The target is a DUF2794 domain-containing protein, and the binder is a nanobody. The site spans a helical face, neighbouring strands and nearby loops, mixing hydrophobic patches with charged side chains.

Target sequence: MSIQDLSGAFNASQPQNAGKPGPVFFERKELELILRLYGQHVASGDWRDYAIDQLADAVAFNIFRRSNEAPLYRIEKRPSLARKQGAFAVFNQAGMILKRGRELGPVLAVLDKRRFDVL

Starting nanobody: DVQLVESGGGVVQPGGSLRLSCVASGYTSDILIMGWYRQAPGKEREKVAHIVLGGYTNYADSAKGRFTISRDESKNTVYLQMNSLRPEDTAAYYCRALLLYDQRHYWGQGTLVTVSS

Co-folded model of the target and the binder:
């Protein structure tokens, strides 16, 4: 017989991220956008794995082509920049910003299959 | 807290099949990604397969065509059907889950798969 954790008074279906000091989380809607994009690319085989980094003032979703290399892309939420150039950014493998903005959707668009569409 | 418990490991001959299960308990309401990783003696842990919210899957090259990951969300369970097993598949197999609640990975304790004559 196993005993389950009985601290069931928790109703933590979403992280708190309302600009207060403390851990930064992606909101549910933000993760849904990220995971939709990620899922399409892993299904095609372009992307192979991921990691999430939680920093004191940011959270990042890292995308890998190979597990022993630097991330191919990094999707970052940094709330301290929300009122400046925007909280959301995408970095390439060299660590250079490809796009920053206030809304995650437009920022993620830099990672859509735009190369295929251009051709 | 979330606890992941794997089962289904064992000893099997080459060419055989095994079905691994991983049951999640505790704070499981928002498991976003579940996957299987393995570690053979003296080697680094490697991804075998994962399944993303929405049903998208990805497999390591070594597993493609032989292994199938699936998920039963109503039971908070992920499966790995392993067919055509080879001696090089011998490893400890670990379940991993990403939760929305704290956006951390949780690992099971592992189940051993041995493929030998």
């Amino acid at each position: 017989m196993s005993i389950q954790d009985l601290s069931g008074a928790f109703n933590a279906s979403q992280p708190q991220n309302a600009g207060k000091p403390g851990p930064v989380f992606f909101e549910r809607k933000e993760l849904e956008l990220i995971l939709r994009l990620y899922g399409q690319h892993v299904a095609s085989g372009d992307w192979r794995d991921y990691a999430i980094d939680q920093l004191a003032d940011a959270v990042a979703f890292n995308i890998f082509r190979r597990s022993n290399e630097a991330p191919l892309y990094r999707i970052e939420k940094r709330p301290s920049l929300a009122r400046k150039q925007g909280a959301f950014a995408v970095f390439n493998q060299a660590g250079m910003i490809l796009k920053r903005g206030r809304e995650l959707g437009p920022v993620l668009a830099v990672l859509d299959k735009r190369r295929f569409d251009v051709l | 807290d979330v606890q992941l418990v794997e089962s289904g490991g064992g000893v099997v001959q080459p060419g055989g099949s095994l079905r691994l299960s991983c049951v999640a308990s505790g704070y499981t309401s928002d498991i976003l990604i579940m996957g299987w990783y393995r570690q053979a003696p003296g080697k680094e842990r490697e991804k075998v397969a994962h399944i993303v919210l929405g049903g998208y899957t990805n497999y390591a090259d070594s597993a493609k065509g032989r292994f199938t990951i699936s998920r039963d969300e109503s039971k908070n369970t992920v499966y790995l059907q392993m067919n055509s097993l080879r001696p090089e598949d011998t490893a400890a197999y670990y379940c991993r889950a990403l939760l929305l609640y704290d956006q951390r990975h949780y690992w099971g304790q592992g189940t051993l798969v041995t493929v030998s004559s």

Numbering runs sequentially along each chain, not by an antibody scheme. Every structure and binding effect here is computed, not measured. Each round makes one or more swaps in the incumbent, the best design so far.

Q: The first round tries Y56Q in CDR2, where Tyr56 lies against the target's Gly39, Gln40 and Ala43. Hypothetically, would this make binding worse or better?

A: Neither, by prediction, so the incumbent stays. Gln56 still reaches Gly39 and Ala43, suggesting that this patch can be covered without an aromatic ring.

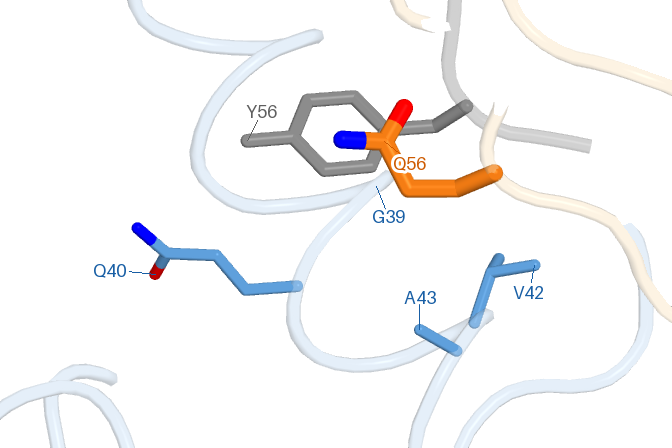
Y56Q beside Gly39, Gln40 and Ala43, with the old side chain gray, the new one orange and target residues blue. Each close-up shows one of several predicted models, with close polar atoms joined by dashes; a bond that most other predictions lack is treated as absent in the text.

Q: Binder Gly26 has no steady contact, Ile33 touches the target's Leu35 and Tyr50, and Tyr101 grazes its Phe25. Is G26V/I33L/Y101H harmful or helpful to the modelled complex?

A: Harmful. The pose shifts, Leu33 keeps only Tyr50, and neither Val26 nor His101 holds a contact. Leucine branches differently from isoleucine and may fit less well, but no single swap can be blamed.

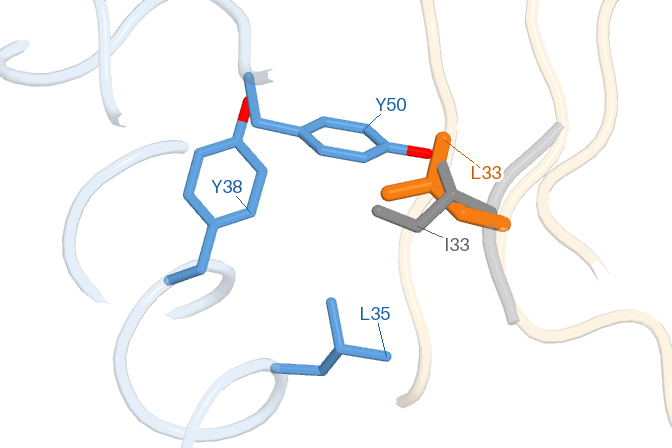
I33L near the target's Leu35, Tyr38 and Tyr50, with the old binder laid onto the new pose.

Q: Y101R replaces the CDR3 tyrosine that grazes the target's Phe25. True or false: predicted binding falls below the incumbent's.

A: False; it improves, and this design becomes the incumbent. Arg101 also only brushes Phe25, so the contacts do not explain the gain.

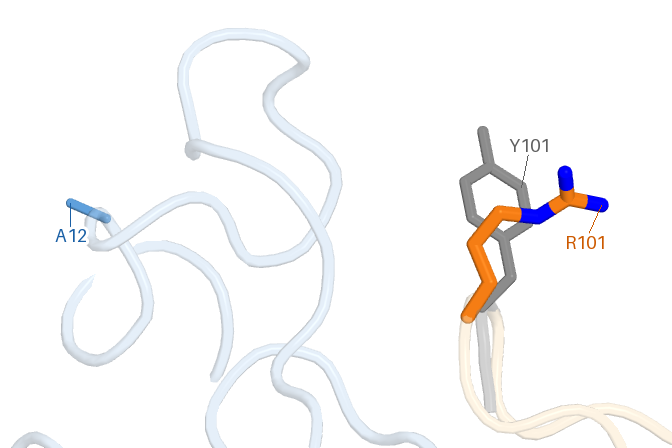
Y101R, shown with the target's Ala12.

Q: If we make R101K, changing that same lightly touching binder residue, do we lose predicted affinity?

A: No, it is about level, and Arg101 stays. Lysine skims Phe25 too. Either long, positive side chain appears to serve here.

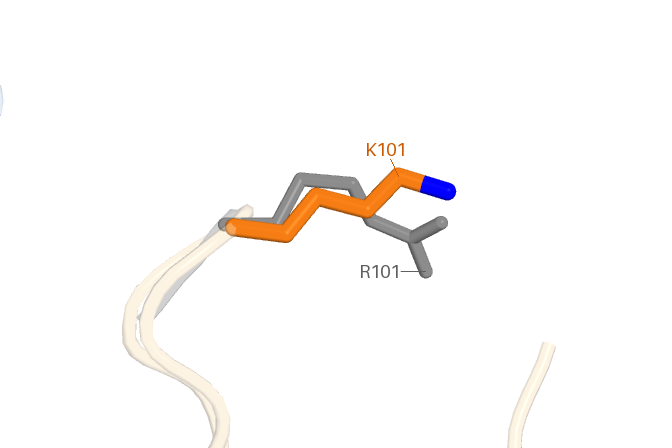
R101K, with no target residue close enough to be drawn.

Q: Val52 in CDR2 rests against the target's Leu35 and Tyr38. Would V52T make predicted binding worse or better?

A: Far worse. Thr52 has no steady contact, and polar bonds gained elsewhere with the target's Asp49 do not compensate. Threonine has nearly valine's shape but trades a methyl for a hydroxyl, which is probably costly to bury against this nonpolar surface.

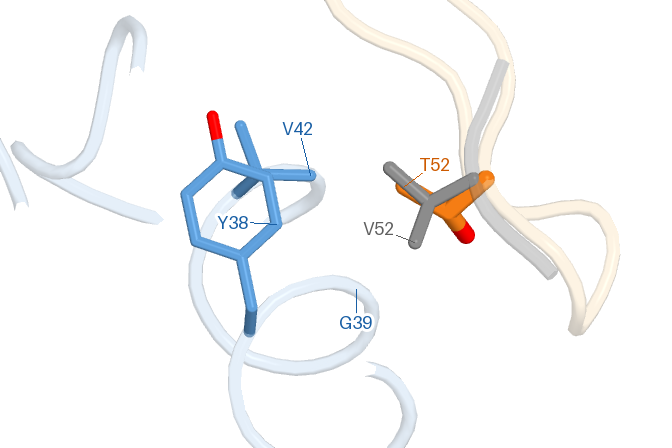
V52T near the target's Tyr38, Gly39 and Val42, with the old binder laid onto the new pose.

Q: Binder Leu32 touches the target's Leu31 and Leu35, Arg96 hydrogen-bonds to its Tyr50, and the Asp102 backbone bonds to its Gln54. Is L32T/R96N/D102S predicted to harm or help?

A: To harm, and greatly. The pose moves, Thr32 keeps only Leu35, and Asn96 and Ser102 make just glancing contacts. Losing hydrophobic cover and hydrogen bonds together is a plausible cause, though the swaps cannot be separated.

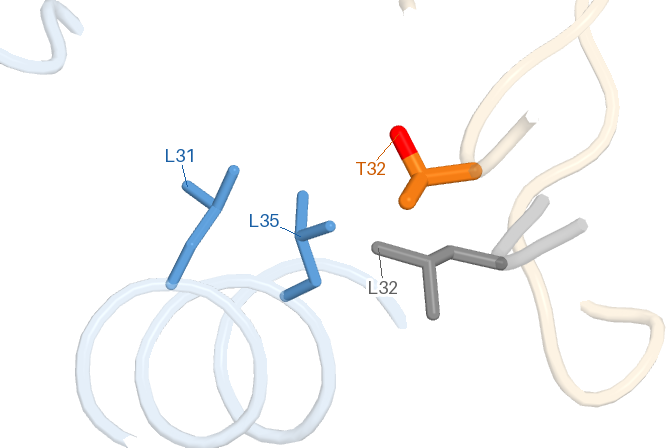
L32T beside the target's Leu31 and Leu35.

Q: His105 in CDR3 leans on the target's Tyr50 and hydrogen-bonds to it. True or false: with H105T, the binder is expected to bind less well.

A: False; it is expected to bind better, giving a new incumbent. Thr105 touches Tyr50 without the hydrogen bond. Elsewhere, binder Ile33 gains the target's Tyr38 and Tyr37 engages its Asp49, while Leu32 and Leu100 leave its Leu31 and Arg96 loses its bond to Tyr50. A smaller side chain may let the interface settle differently.

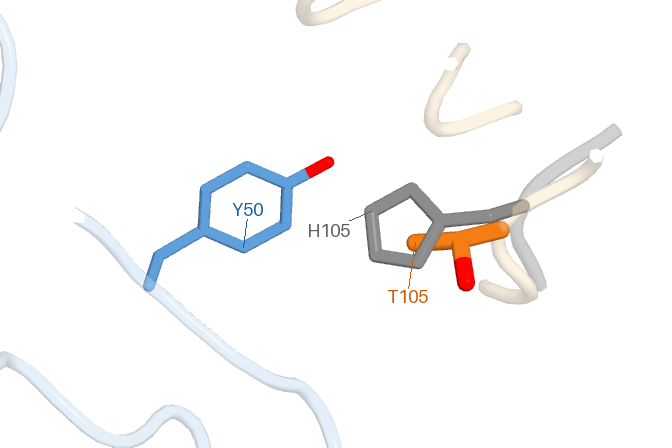
H105T beside the target's Tyr50.

Q: If we make T105I, replacing the threonine against the target's Tyr50, does computed affinity drop?

A: No, it holds about steady, and Thr105 stays. Isoleucine reaches the target's Ile52 as well, to no clear benefit. A compact, branched side chain seems sufficient, with or without a hydroxyl.

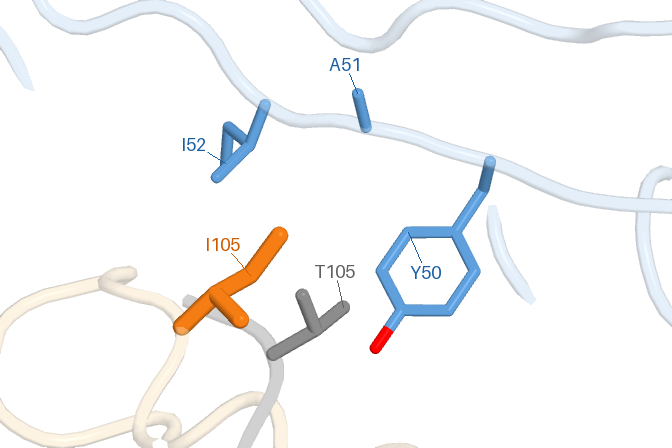
T105I with the target's Tyr50, Ala51 and Ile52.

Q: In CDR2, Val52 now touches the target's Tyr38 and Gly39, and Tyr56 covers Gly39, Gln40 and Ala43. Binder Asn58 contacts Val42 and Arg48 and hydrogen-bonds to the Val42 backbone. Would V52H/Y56T/N58D weaken or strengthen modelled binding?

A: It would weaken it sharply. His52 only skims the helix, Thr56 loses contact, and Asp58 keeps just a touch on Val42. Binder His50 also loses its hydrogen bond to Tyr38. Together, the swaps appear to loosen CDR2's hold on the helix.

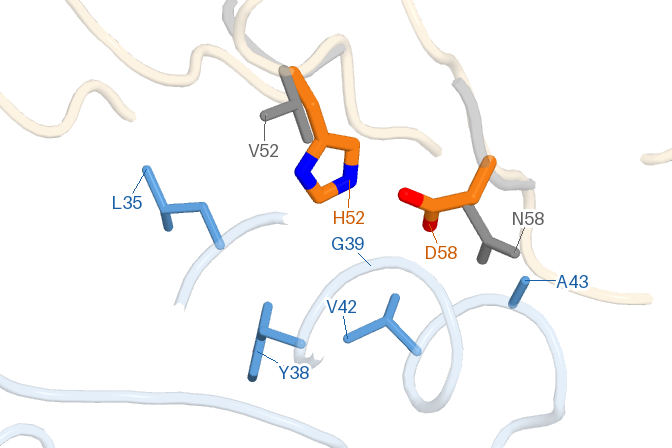
V52H and N58D near the target's Leu35, Tyr38 and Val42, with the old binder laid onto the new pose.

Q: Ile33 in CDR1 nestles among the target's Leu35, Tyr38 and Tyr50. Is I33A harmful or helpful in the prediction?

A: Harmful. Ala33 reaches only Tyr50, and several CDR2 contacts with the helix slip, though others form. A lone methyl probably leaves this hydrophobic hollow underfilled.

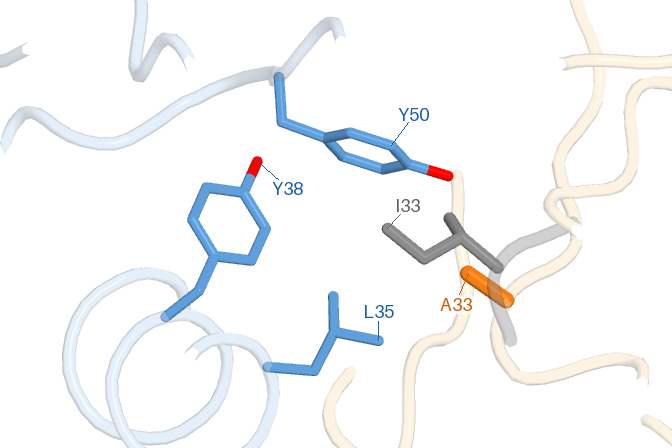
I33A among the target's Leu35, Tyr38 and Tyr50.

Q: Neighbouring Leu32 touches the target's Leu35. True or false: L32F lowers predicted affinity.

A: True, even though Phe32 reaches Leu31 and Glu32 of the target as well as Leu35. The contacts alone do not explain the loss; perhaps a rigid ring fits poorly against the helix.

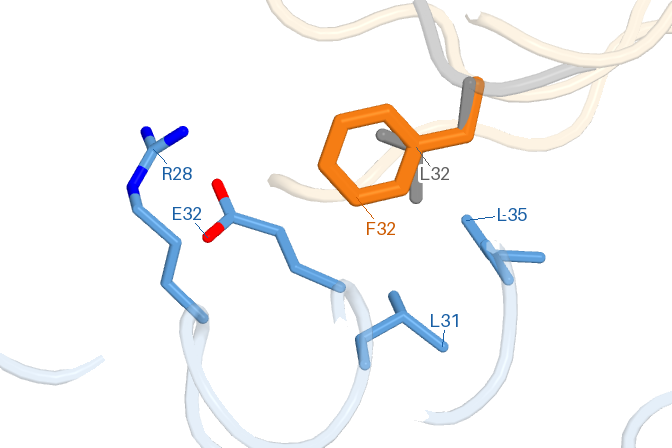
L32F with the target's Leu31, Glu32 and Leu35.

Q: Binder Ile33 meets the target's Leu35, Tyr38 and Tyr50, Tyr59 brushes its Arg48, and Leu98 lies on its Tyr50 and Ile52. If we make I33V/Y59W/L98P, do we lose expected affinity?

A: Yes, a great deal. The pose shifts, Val33 loses Tyr38, Trp59 has no steady contact, and Pro98 loses Ile52. The backbone bond from binder Asp102 to Gln54 also goes. Proline may distort CDR3, though the other swaps could share the blame.

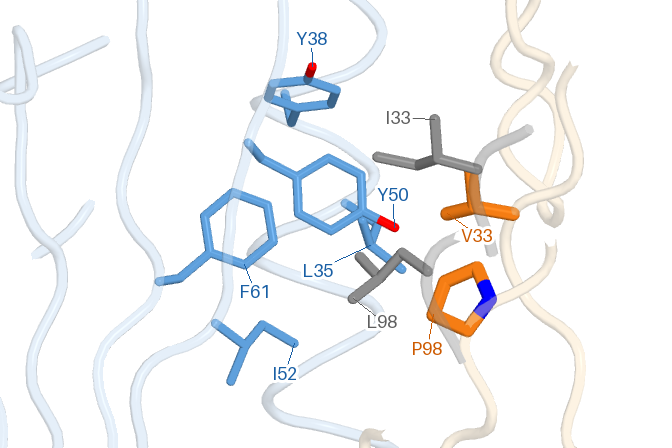
I33V and L98P near the target's Leu35, Tyr38, Tyr50 and Ile52.

Q: Binder Asn58 contacts the target's Val42 and Arg48, and Leu100 touches its Arg28. Binder Gln103 lies against Phe25, Phe26 and Leu31, hydrogen-bonding to the Phe26 backbone. Would N58D/L100V/Q103N make computed binding worse or better?

A: Worse. Asp58 forms a salt bridge with Arg48 but leaves Val42, Val100 touches Arg28 and Leu31, and Asn103 trades Leu31 for Ile52. A new salt bridge does not guarantee a gain, perhaps because charged groups must shed water to pair.

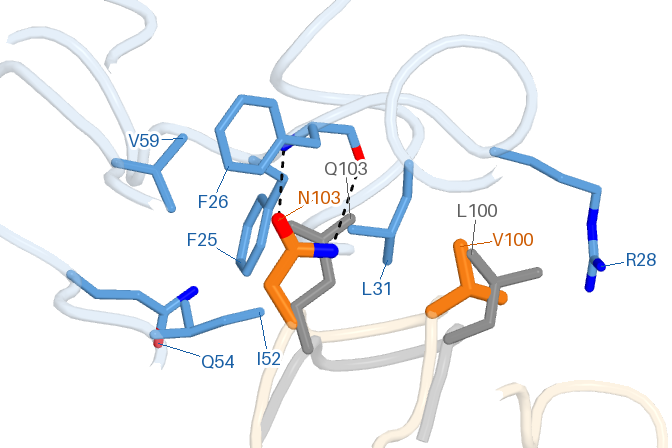
L100V and Q103N near the target's Phe25, Phe26, Arg28, Leu31 and Ile52.

Q: Is Q103N alone, shortening the glutamine against the target's Phe25, Phe26 and Leu31, predicted to be harmful or helpful?

A: Neither, and Gln103 stays. Asn103 again trades Leu31 for Ile52 and keeps the bond to the Phe26 backbone, so either amide seems adequate. The previous loss therefore probably involves N58D, L100V or both.

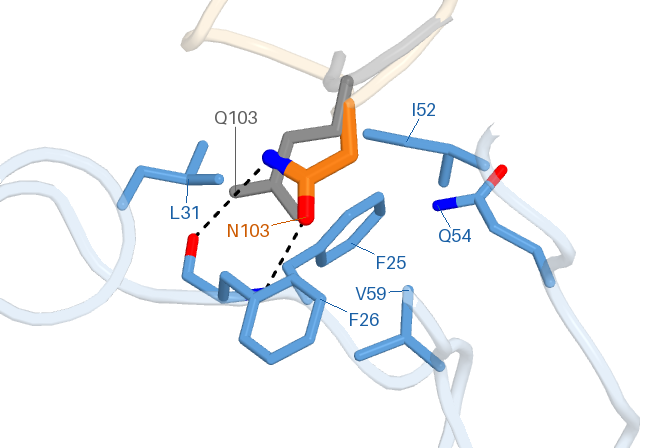
Q103N with the target's Phe25, Phe26, Leu31 and Ile52.

Q: Binder Gly55 has no steady contact, Leu98 touches the target's Tyr50 and Ile52, and Leu100 its Arg28. True or false: with G55V/L98F/L100F, modelled binding no longer matches the incumbent's.

A: Only in the sense that it is better, so this design takes over. Both phenylalanines keep the old partners and add the target's Leu31, while Val55 stays out of contact. Binder Leu53 picks up Leu35 as Ile33 leaves it. The rings plausibly fill the space between helix and strand more fully, but no swap is tested alone.

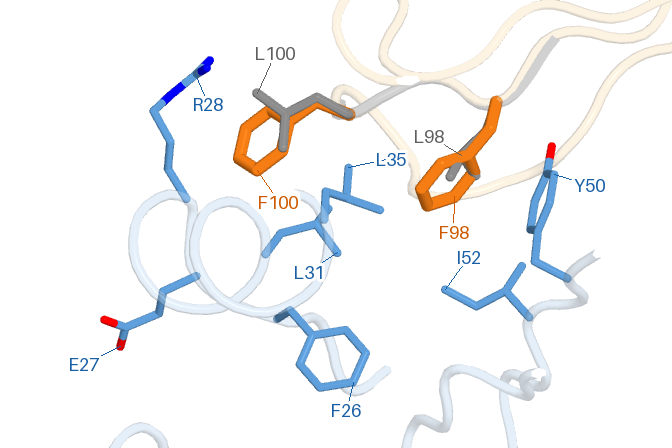
L98F and L100F with the target's Arg28, Leu31, Tyr50 and Ile52.

Q: Binder Asn58 touches the target's Val42 and hydrogen-bonds to its backbone. If we make N58A, do we lose predicted affinity?

A: No, it is roughly kept, and the incumbent stands. Ala58 still touches Val42, so the hydrogen bond appears to contribute little.

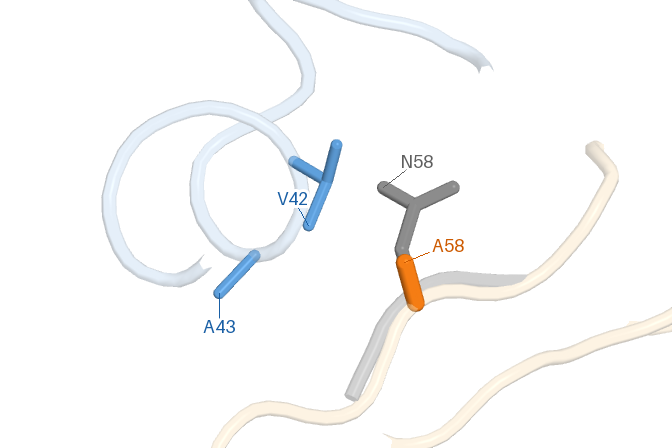
N58A beside the target's Val42 and Ala43, with the old binder laid onto the new pose.

Q: Binder Val52 meets the target's Tyr38 and Gly39, Phe100 its Arg28 and Leu31, and the Asp102 backbone its Gln54. Would V52P/F100L/D102V be expected to bind worse or better?

A: Far worse. Pro52 trades Gly39 for Val42, while Leu100 and Val102 keep the old partners. Such small contact changes hardly explain the drop. Proline may strain CDR2, consistent with the sensitivity of position 52, but its effect is not isolated.

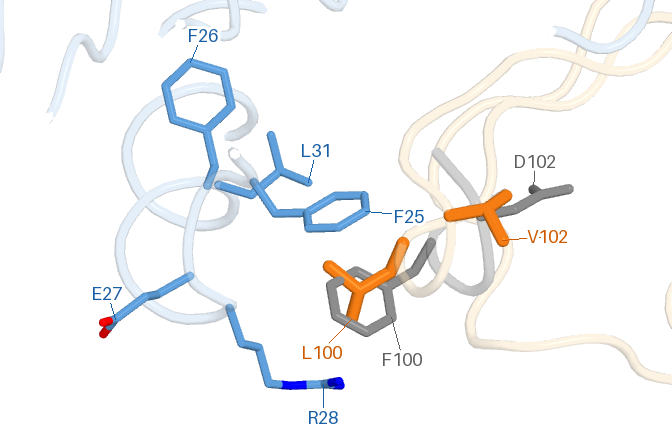
F100L and D102V near the target's Phe25, Arg28 and Leu31.

Q: Arg104 in CDR3 only grazes the target's Gln54. Is R104L harmful or helpful to the computed complex?

A: Roughly neutral, so Arg104 stays. Leucine makes the same faint contact, suggesting that the charge matters little at this edge of the interface.

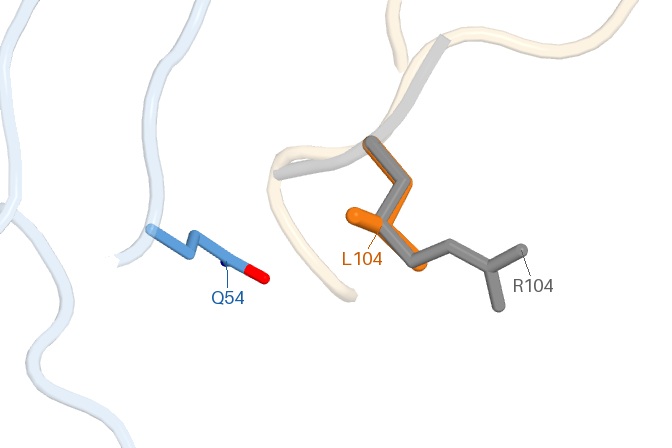
R104L beside the target's Gln54.

The best design overall carries G55V/L98F/L100F/Y101R/H105T. It is predicted to bind far better than the start, with a confidently modelled interface.

Final nanobody: DVQLVESGGGVVQPGGSLRLSCVASGYTSDILIMGWYRQAPGKEREKVAHIVLGVYTNYADSAKGRFTISRDESKNTVYLQMNSLRPEDTAAYYCRAFLFRDQRTYWGQGTLVTVSS

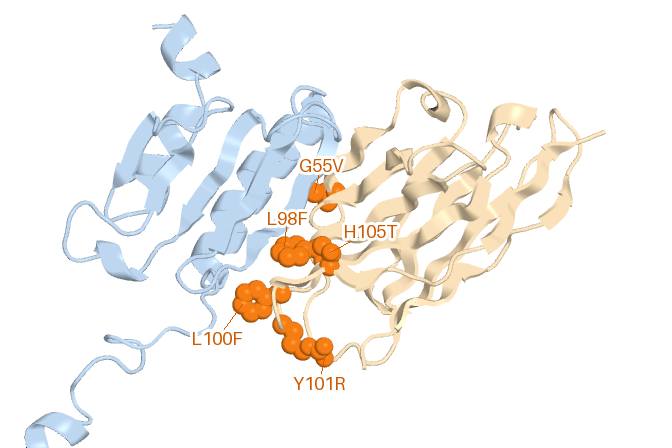
The final complex, with the target pale blue, the binder pale orange and side chains that differ from the start as orange spheres.

The predictions favor well-fitted hydrophobic cover of the target's Leu31, Leu35, Tyr38 and Tyr50. On the binder, that means leucine at 32, isoleucine at 33, valine at 52 and a compact, branched residue at 105. The best design also has phenylalanines at 98 and 100, which arrived together with Val55. Arginine or lysine is favored at 101, for reasons the contacts do not reveal.

Polar contacts frame this core. Binder Asp30 pairs with the target's Arg28, Asp61 with Arg48 and Arg96 with Asp49, while His50 bonds to Tyr38 and an amide at 103 to the Phe26 backbone. Of these, only 103 is varied alone. Glutamine at 56, alanine at 58 and leucine at 104 are each tolerated.

The predictions argue against threonine at 52, alanine at 33 and phenylalanine at 32. Proline at 52 or 98 and aspartate at 58 are suspect too, though they appear only alongside other swaps. Fit seems to count for more than extra contacts or hydrogen bonds.